Student: The target is a single-stranded DNA-binding protein from an unclassified Acinetobacter: MIEALVSGKMLAKPTQKEGKNKKPFVLARVTAQSHNEDSVTVSVIAFNEDAQETLLKLDKGDLVSIAGKASPKLWEDLKGEKHSSLDLVANRVLTVFDATATNSQKAEGANV
The starting nanobody, numbered sequentially along its chain, is: EVQLVESGGGLVQAGGSLRLSCVASGILIEPEVLAWYRQPPGNERDWVATIMSIWKFYADSVKGRFTVSRDNAKNTLYLQMNSLEPEDTATYYCWDYDDDIWGQGTLVTVSS

Structure prediction before any mutation:
Amino acid sequence: MIEALVSGKMLAKPTQKEGKNKKPFVLARVTAQSHNEDSVTVSVIAFNEDAQETLLKLDKGDLVSIAGKASPKLWEDLKGEKHSSLDLVANRVLTVFDATATNSQKAEGANV
Amino acid sequence: EVQLVESGGGLVQAGGSLRLSCVASGILIEPEVLAWYRQPPGNERDWVATIMSIWKFYADSVKGRFTVSRDNAKNTLYLQMNSLEPEDTATYYCWDYDDDIWGQGTLVTVSS
């Protein structure tokens, strides 16, 4: 079991496909930058309702932090190049918007 | 341009097995997230299974009976369906998350 916290940018709007009478999960792609690599694609699936709700507020380019169960993967594209990716089952999703909005409303001390 | 073509559907007796195939006729965006959905007659489309790299997720109604798998060399997604029941009767579709495209579907009929 690998638990990870990944910070990055949303590659596209999250996708939600409804199952029978419920919304079973949200899918998302996040790009995370590594110190030694340009970027790593993170494939995110969220079954947790709070995580789904938070992801659905996001758009392409939005900053996000996601905590969950992770599995690294190596794969080879059609050009023969090898790539690293990360699969993540989201337990918790945090956005800068939620943190900023909460702080601004609670810490509002000046109209300037 | 990516197109998805399902095959392997047909008439099968309850308790039987069937293997569906979904062949992609193009270059999928990697790493792929692929899924099976089904639409029972007169009902809405319902989620069956998702493959996300090494992880496989199943709807509760098929867990233990169905297995999703991927053959990267053949650009093919499979759904092995065992212990089929009349309630499994549906048109089965494959779906590619990144391109948001569906196949045309393959009909599975399970007779009692």
């Amino acid at each position: 079991m690998i638990e990870a916290l990944v910070s990055g940018k949303m590659l596209a709007k999250p996708t939600q496909k409804e199952g029978k009478n419920k919304k079973p999960f949200v899918l998302a792609r996040v790009t995370a930058q590594s110190h030694n690599e340009d970027s790593v694609t993170v494939s995110v699936i969220a079954f947790n309702e709070d995580a789904q709700e938070t992801l659905l507020k996001l758009d392409k380019g939005d900053l996000v932090s996601i905590a969950g169960k992770a599995s690294p993967k190596l794969w080879e594209d059609l050009k023969g190049e090898k790539h690293s990716s990360l699969d993540l089952v989201a337990n918790r999703v945090l956005t800068v918007f939620d943190a900023t909005a909460t702080n601004s409303q609670k810490a509002e001390g000046a109209n300037v | 341009e990516v197109q998805l073509v399902e095959s392997g559907g047909g008439l099968v007796q309850a308790g039987g097995s069937l293997r569906l195939s979904c062949v992609a006729s193009g270059i999928l965006i990697e790493p792929e997230v692929l899924a099976w959905y089904r639409q029972p007659p007169g009902n809405e489309r319902d989620w069956v299974a998702t493959i996300m790299s090494i992880w496989k997720f199943y709807a509760d109604s098929v867990k233990g009976r169905f297995t999703v798998s991927r053959d990267n060399a053949k650009n093919t997604l499979y759904l092995q369906m065992n212990s089929l029941e009349p309630e499994d009767t549906a048109t089965y579709y494959c779906w590619d998350y990144d391109d948001d495209i569906w196949g045309q579907g393959t009909l599975v009929t399970v007779s009692s």

Tutor: Every structure and binding outcome here is a prediction from modelling, not a measurement.

Student: The binder's Ser53 hydrogen-bonds to target Asp87, and its Asp100 forms a salt bridge with target Lys17. Would Ser53Gly with Asp100Asn help or hurt?

Tutor: Help, by prediction, so this becomes the working design. Gly53 only grazes Asp87, Asn100 hydrogen-bonds to Lys17, and binder Pro31 loses a backbone hydrogen bond to target Arg29. These contacts don't explain the gain.

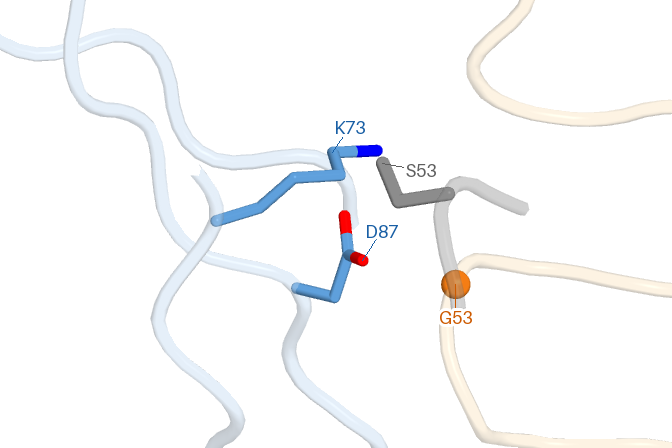
Ser53Gly near target Lys73 and Asp87, with the old side chain gray, the new orange and target residues blue. Dashes in these pictures mark polar contacts in a single prediction; some don't hold up in repeat predictions, and the text doesn't count them.

Student: Tyr97 rests on target Thr15, Leu27 and Arg29, hydrogen-bonding to Arg29's backbone. Do Tyr97Trp and the reversion Asn100Asp, at the Lys17 hydrogen bond, gain or lose affinity?

Tutor: They gain predicted affinity, and both enter the working design. Trp97 keeps that packing, adds target Ala28 and hydrogen-bonds to Thr15 instead. Asp100 restores the salt bridge, and binder Glu32 now reaches target Ser43 and Lys73. Broader packing and charge pairing may both contribute.

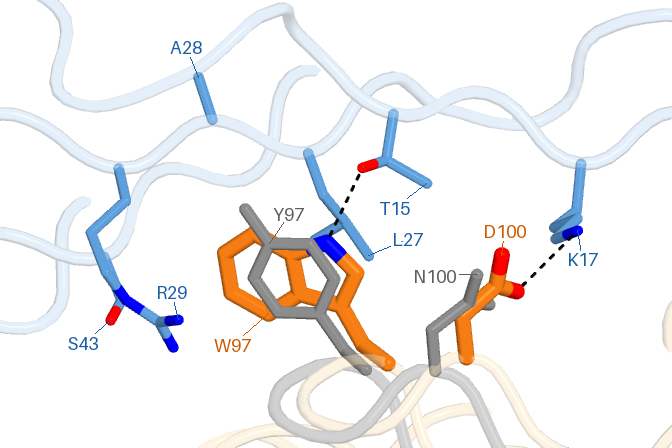
Tyr97Trp and Asn100Asp with target Thr15, Lys17, Leu27, Ala28 and Arg29.

Student: Thr50 skims target Phe25 and Ile45, while Trp55 lies against target Lys69, Ser71 and Val89. Is Thr50Trp with Trp55Tyr likely to be harmful?

Tutor: Yes, a large loss is predicted. Trp50 meets target Phe25 and Leu27, and Tyr55 trades Lys69 for Asp87 and a hydrogen bond to Ala70's backbone. Binder Val33 and Trp47 lose contacts, suggesting that Trp50 crowds its neighbors.

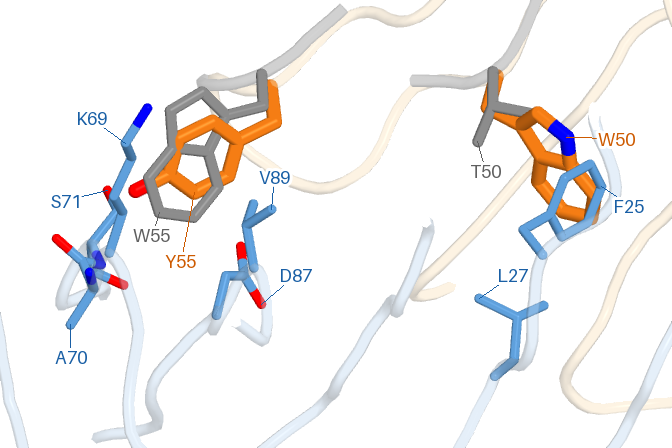
Thr50Trp and Trp55Tyr with target Phe25, Leu27, Ala70, Ser71 and Val89.

Student: Ile29 brushes target Leu78, and Glu30 has no stable partner. What do Ile29Arg and Glu30Pro, plus Trp55Phe at the Lys69 patch, do to the complex's strength?

Tutor: Nothing notable in the model. Arg29 of the binder meets target Trp75, and Pro30 makes no lasting contact. Phe55 keeps tryptophan's partners and adds target Ala70 and Asp87, so a smaller ring seems sufficient.

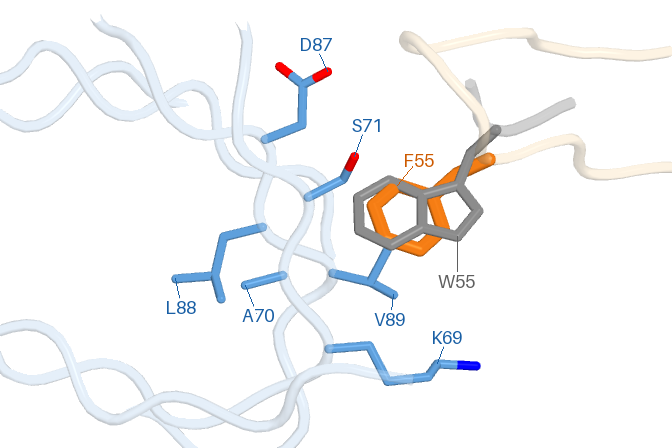
Trp55Phe among target Lys69, Ala70, Ser71, Asp87 and Val89.

Student: Are Glu30Pro and Trp55Phe worth it alone, replacing the same free glutamate and packed tryptophan?

Tutor: Not for binding; no change is expected. Their contacts repeat, and the comparison suggests Ile29Arg added nothing.

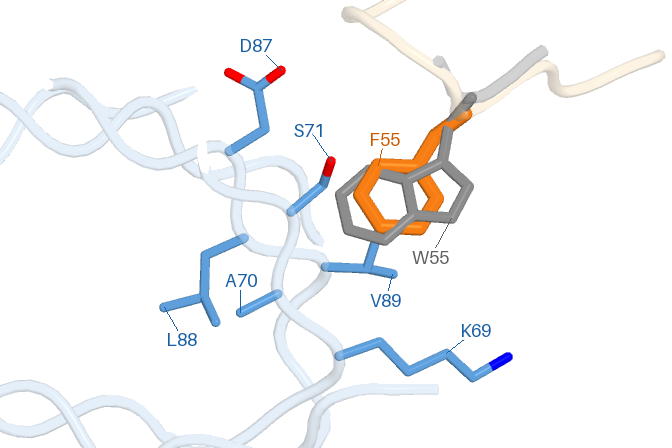
Trp55Phe beside target Lys69, Ser71 and Val89.

Student: Ile29 and Gly53 hardly reach target Leu78 and Asp87, respectively. Would Ile29Thr with Gly53Phe help or hurt?

Tutor: Hurt, the model says. Thr29 stays marginal, while Phe53 presses on target Ser71 and Lys73. A large hydrophobic ring may suit that polar spot poorly.

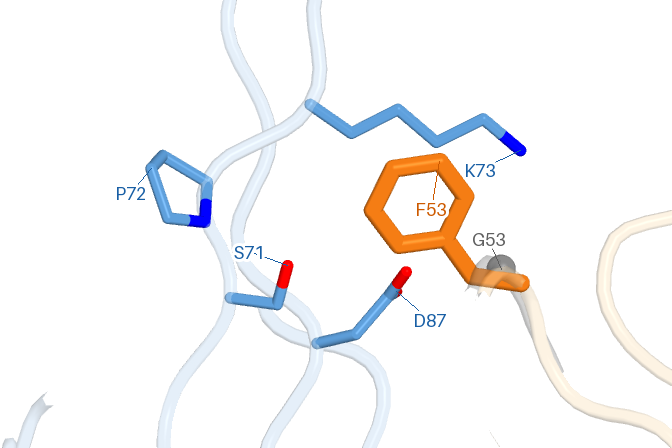
Gly53Phe near target Ser71, Lys73 and Asp87.

Student: Leu28 contacts target Leu78. Does Leu28Met, with Gly53Glu at the edge of target Asp87, gain or lose affinity?

Tutor: It loses predicted affinity. Met28 keeps Leu78. Glu53 reaches target Lys73 but brings negative charge close to Asp87, so repulsion is a plausible cause.

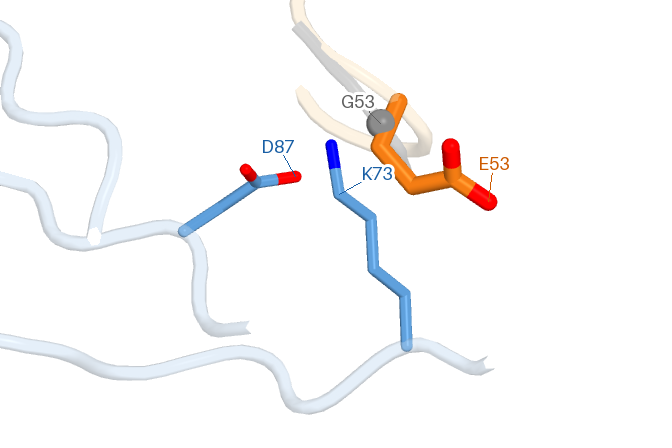
Gly53Glu with target Lys73 and Asp87.

Student: Phe57 sits on target Ile45, Phe47 and Val89, and Asp98 pairs with target Arg29. Is Phe57Leu with Asp98Arg likely to be harmful?

Tutor: Yes, predicted binding falls steeply. Leu57 retains only Phe47, Arg98 faces Arg29's like charge, and binder Glu32 loses its partners. Both lost hydrophobic packing and repulsion probably matter.

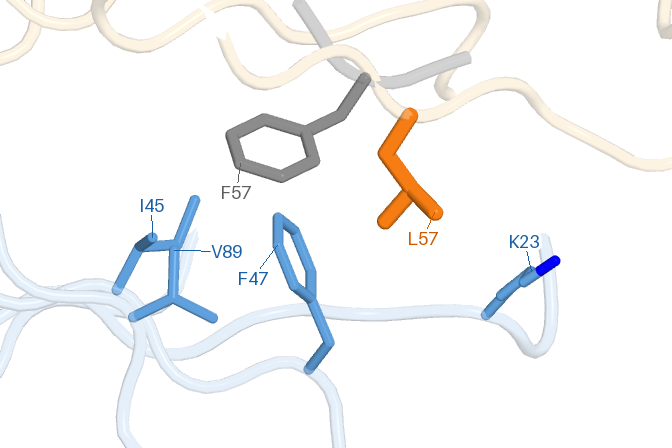
Phe57Leu with target Ile45, Phe47 and Val89.

Student: Met52 nestles against target Ser43, Ile45 and Asp87. What does Met52Trp, with Ile29Phe at the fringe of target Leu78, do to the complex?

Tutor: It greatly weakens the modelled complex. Phe29 finds no stable partner. Trp52 adds target Val44, Leu88 and a hydrogen bond to Asp87, but binder Glu32 leaves Ser43. More contacts need not mean better fit; the rigid ring may be too bulky.

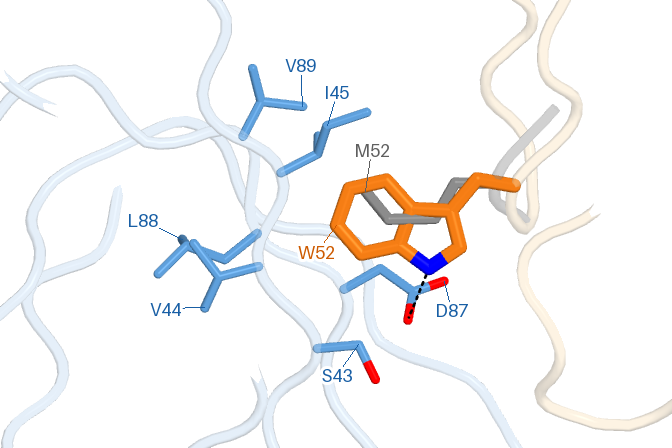
Met52Trp among target Ser43, Val44, Ile45, Asp87 and Leu88.

Student: Leu28 touches target Leu78, Thr50 skims Phe25 and Ile45, and Trp55 covers the Lys69 patch. Are Leu28Tyr, Thr50Asn and Trp55Phe worth trying?

Tutor: Not for binding, which is predicted to hold steady. Tyr28 adds target Asp77, Asn50 settles onto Phe25 and Ile45, and Phe55 behaves as before. Binder Glu32 loses its salt bridge to target Lys73, so gains and losses may cancel.

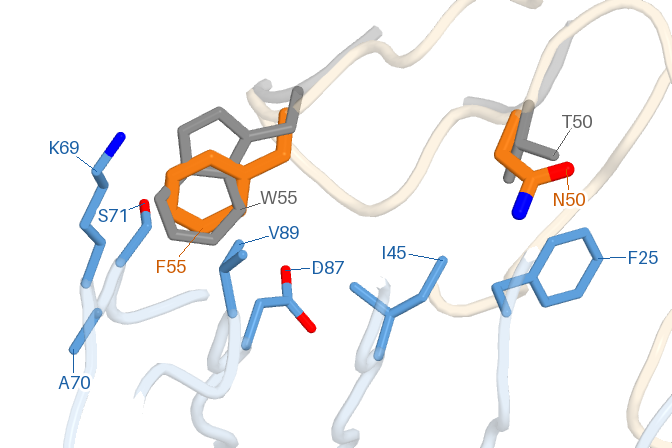
Thr50Asn and Trp55Phe with target Phe25, Ile45, Lys69, Ser71 and Val89.

Student: Would Ile29Gln, at the slight contact with target Leu78, and Phe57Leu, on target Ile45, Phe47 and Val89, help or hurt?

Tutor: Hurt badly, by prediction. Gln29 meets target Trp75, while Leu57 again keeps only Phe47, which binder Trp47 also loses. Two large drops now share Phe57Leu, suggesting leucine cannot span this hydrophobic patch.

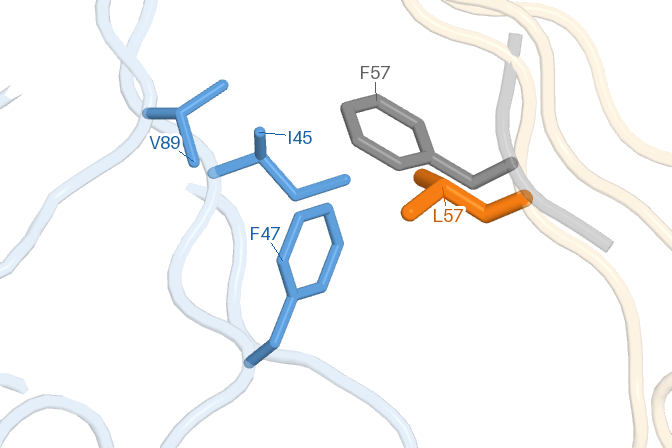
Phe57Leu beside target Ile45, Phe47 and Val89.

Student: Val33 touches target Leu27, and Thr50 lies just off Phe25 and Ile45. Does Val33Ile with Thr50Asn gain or lose affinity?

Tutor: A loss is computed. Ile33 still contacts Leu27, and Asn50 contacts Phe25. Asn50 was tolerated in another combination, so isoleucine's extra bulk is suspect, though the contacts don't show why.

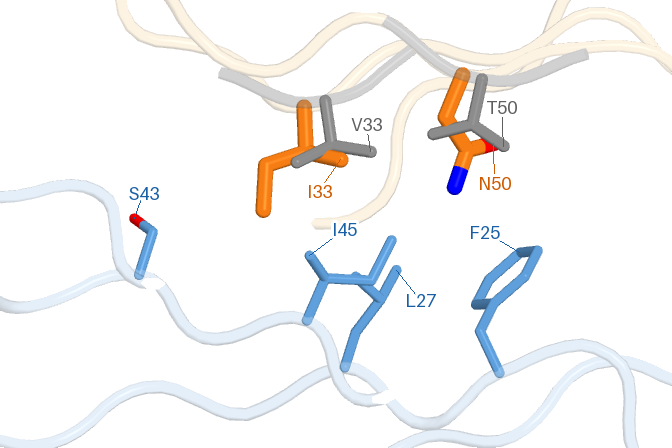
Val33Ile and Thr50Asn near target Phe25, Leu27 and Ile45.

Student: Is Met52Tyr with Trp55Lys likely to be harmful? The old residues cover target Ser43, Ile45 and Asp87, and Lys69, Ser71 and Val89.

Tutor: Yes, the prediction is far worse, and the binder cannot be placed reliably, so new contacts are unknown. Crowding at 52, or positive charge near target Lys69, might be responsible.

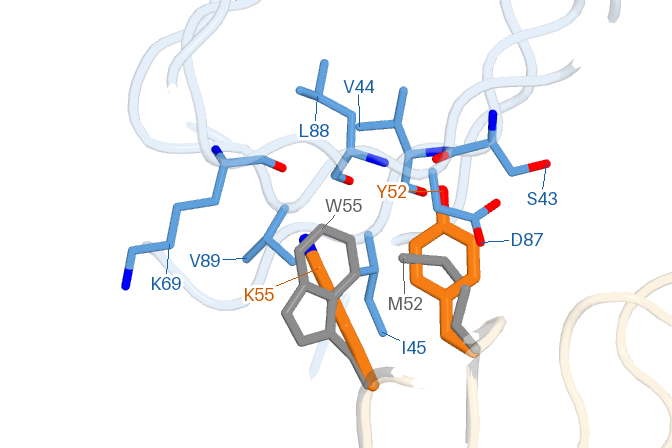
Met52Tyr and Trp55Lys laid onto the working design's pose, near target Ile45, Lys69, Asp87 and Val89.

Student: Glu32 touches target Ser43 and pairs with Lys73, but sits near the like-charged Asp87, which Gly53 grazes. What do Glu32Asp and Gly53Ser do to the complex?

Tutor: Nothing notable is predicted. Asp32 bridges target Arg29 and Lys73 and hydrogen-bonds to Ser43, though it remains near Asp87. Ser53 hydrogen-bonds to target Ser71. Binder Phe57 loses target Val89, perhaps offsetting those gains.

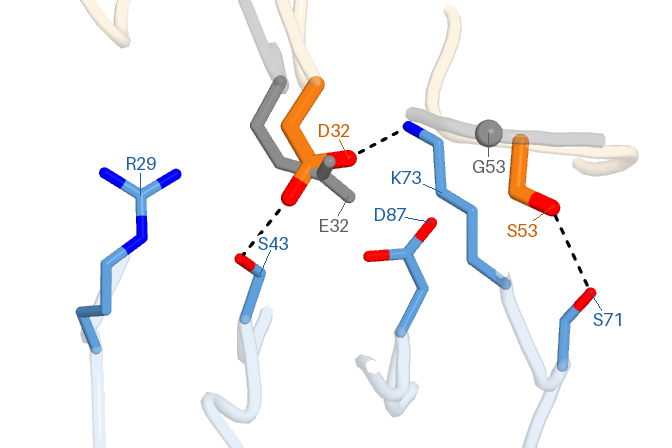
Glu32Asp and Gly53Ser with target Arg29, Ser43, Ser71, Lys73 and Asp87.

Student: Trp97 spans target Thr15, Leu27, Ala28 and Arg29, and Asp98 bridges to Arg29. Is Trp97Leu with Asp98Arg worth it?

Tutor: Probably not; binding is predicted to fall. Leu97 keeps only Thr15 and Leu27, without the hydrogen bond, and Arg98 scarcely reaches Arg29. Binder Glu32 switches from target Lys73 to Arg29, apparently without making up the loss.

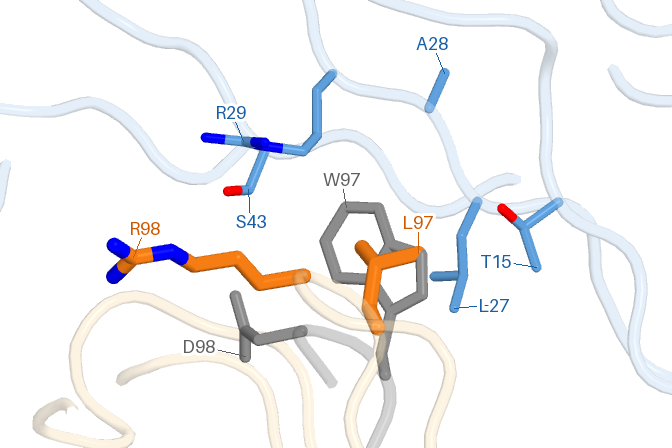
Trp97Leu and Asp98Arg with target Thr15, Leu27, Ala28 and Arg29.

Student: Would Trp55Met, on target Lys69, Ser71 and Val89, and Asp100Gly, at the salt bridge to target Lys17, help or hurt?

Tutor: Hurt, in the model. Met55 trades Lys69 for Asp87, Gly100 has no lasting partner, and binder Ile54 leaves Ser71. Losing either the ring or the charge could explain it.

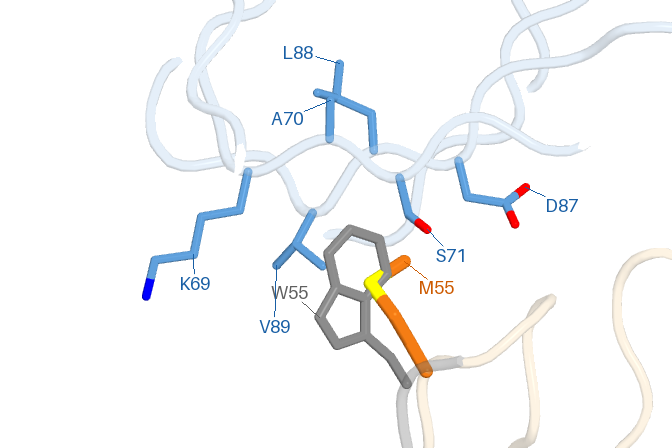
Trp55Met near target Lys69, Ser71, Asp87 and Val89.

Student: Does Thr50Ser, at the light touch on target Phe25 and Ile45, with Trp55Leu on the Lys69 patch, gain or lose affinity?

Tutor: It is expected to lose affinity. Ser50 only brushes Phe25, Leu55 hardly reaches target Val89, and binder Glu32 loses its partners. Leucine probably leaves the patch underfilled.

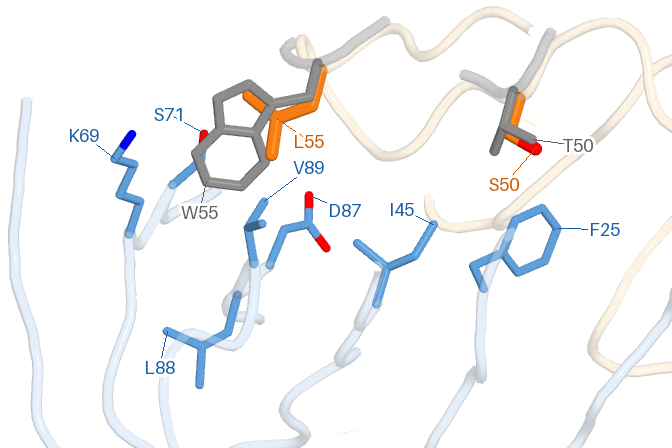
Thr50Ser and Trp55Leu with target Phe25, Ile45, Lys69, Ser71 and Val89.

Student: Leu28 rests on target Leu78, and Phe57 on Ile45, Phe47 and Val89. Is Leu28Val with Phe57Met likely to be harmful?

Tutor: Yes, a loss is predicted. Val28 keeps Leu78, while Met57 holds Ile45 and Phe47 but misses Val89. Methionine seems to cover more than leucine, yet less than phenylalanine.

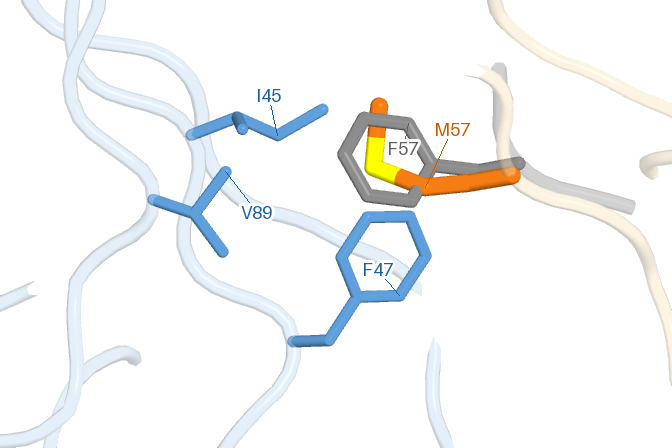
Phe57Met with target Ile45, Phe47 and Val89.

Student: Glu30 is unpartnered, Glu32 meets target Ser43 and Lys73 near Asp87, and Trp55 covers Lys69, Ser71 and Val89. What do Glu30Pro, Glu32Asp and Trp55Phe do together?

Tutor: They strengthen the predicted complex and enter the working design. Pro30 stays free, Phe55 adds target Ala70 and Asp87, and binder Ile29 meets target Trp75. Asp32 bridges target Arg29 and Lys73 and hydrogen-bonds to Ser43, now clear of Asp87. The other two mutations were neutral as a pair, so Glu32Asp makes the difference in this setting, although it brought no gain alongside Gly53Ser.

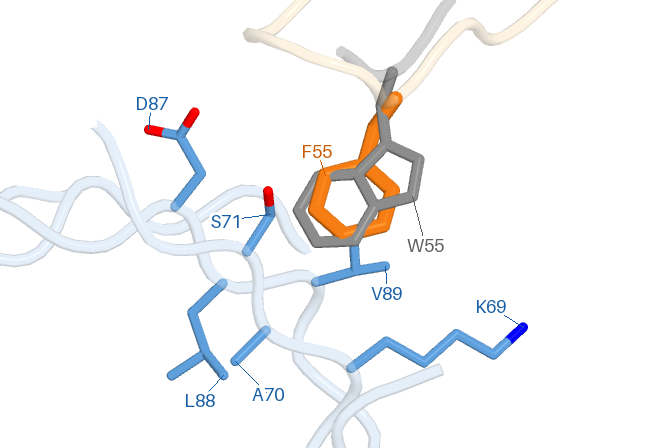
Trp55Phe against target Lys69, Ala70, Ser71, Asp87 and Val89.

Student: Which design is best overall?

Tutor: That one, carrying Glu30Pro, Glu32Asp, Ser53Gly, Trp55Phe and Tyr97Trp. It is predicted to bind far better than the start, with a confidently modelled interface: EVQLVESGGGLVQAGGSLRLSCVASGILIPPDVLAWYRQPPGNERDWVATIMGIFKFYADSVKGRFTVSRDNAKNTLYLQMNSLEPEDTATYYCWDWDDDIWGQGTLVTVSS

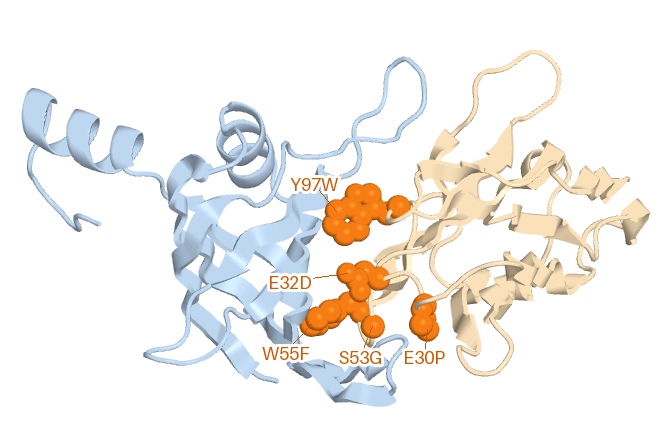
The final complex, with the target pale blue, the binder pale orange and side chains that differ from the start as orange spheres.

Student: What does this target want from a binder?

Tutor: The predictions favor aromatic rings over the target's strands: Phe57 on Ile45, Phe47 and Val89, phenylalanine or tryptophan at 55 on the Lys69 patch, and Trp97 from Thr15 to Arg29. Binder Trp47 and Trp95 supply further packing, though neither was varied.

They also favor acidic side chains facing the target's basic ones: Asp32 between Arg29 and Lys73, Asp98 at Arg29, and Asp100 at Lys17. Flexible Met52, compact Val33 and a small residue at 53 appear to fit best, while positions 28 to 30 seem more forgiving.

Most mutations came in groups, so individual blame is uncertain. Still, the predictions argue against bulky rings at 50, 52 or 53, nonaromatic replacements at 55, 57 or 97, glutamate at 53 beside target Asp87, and arginine at 98 facing target Arg29.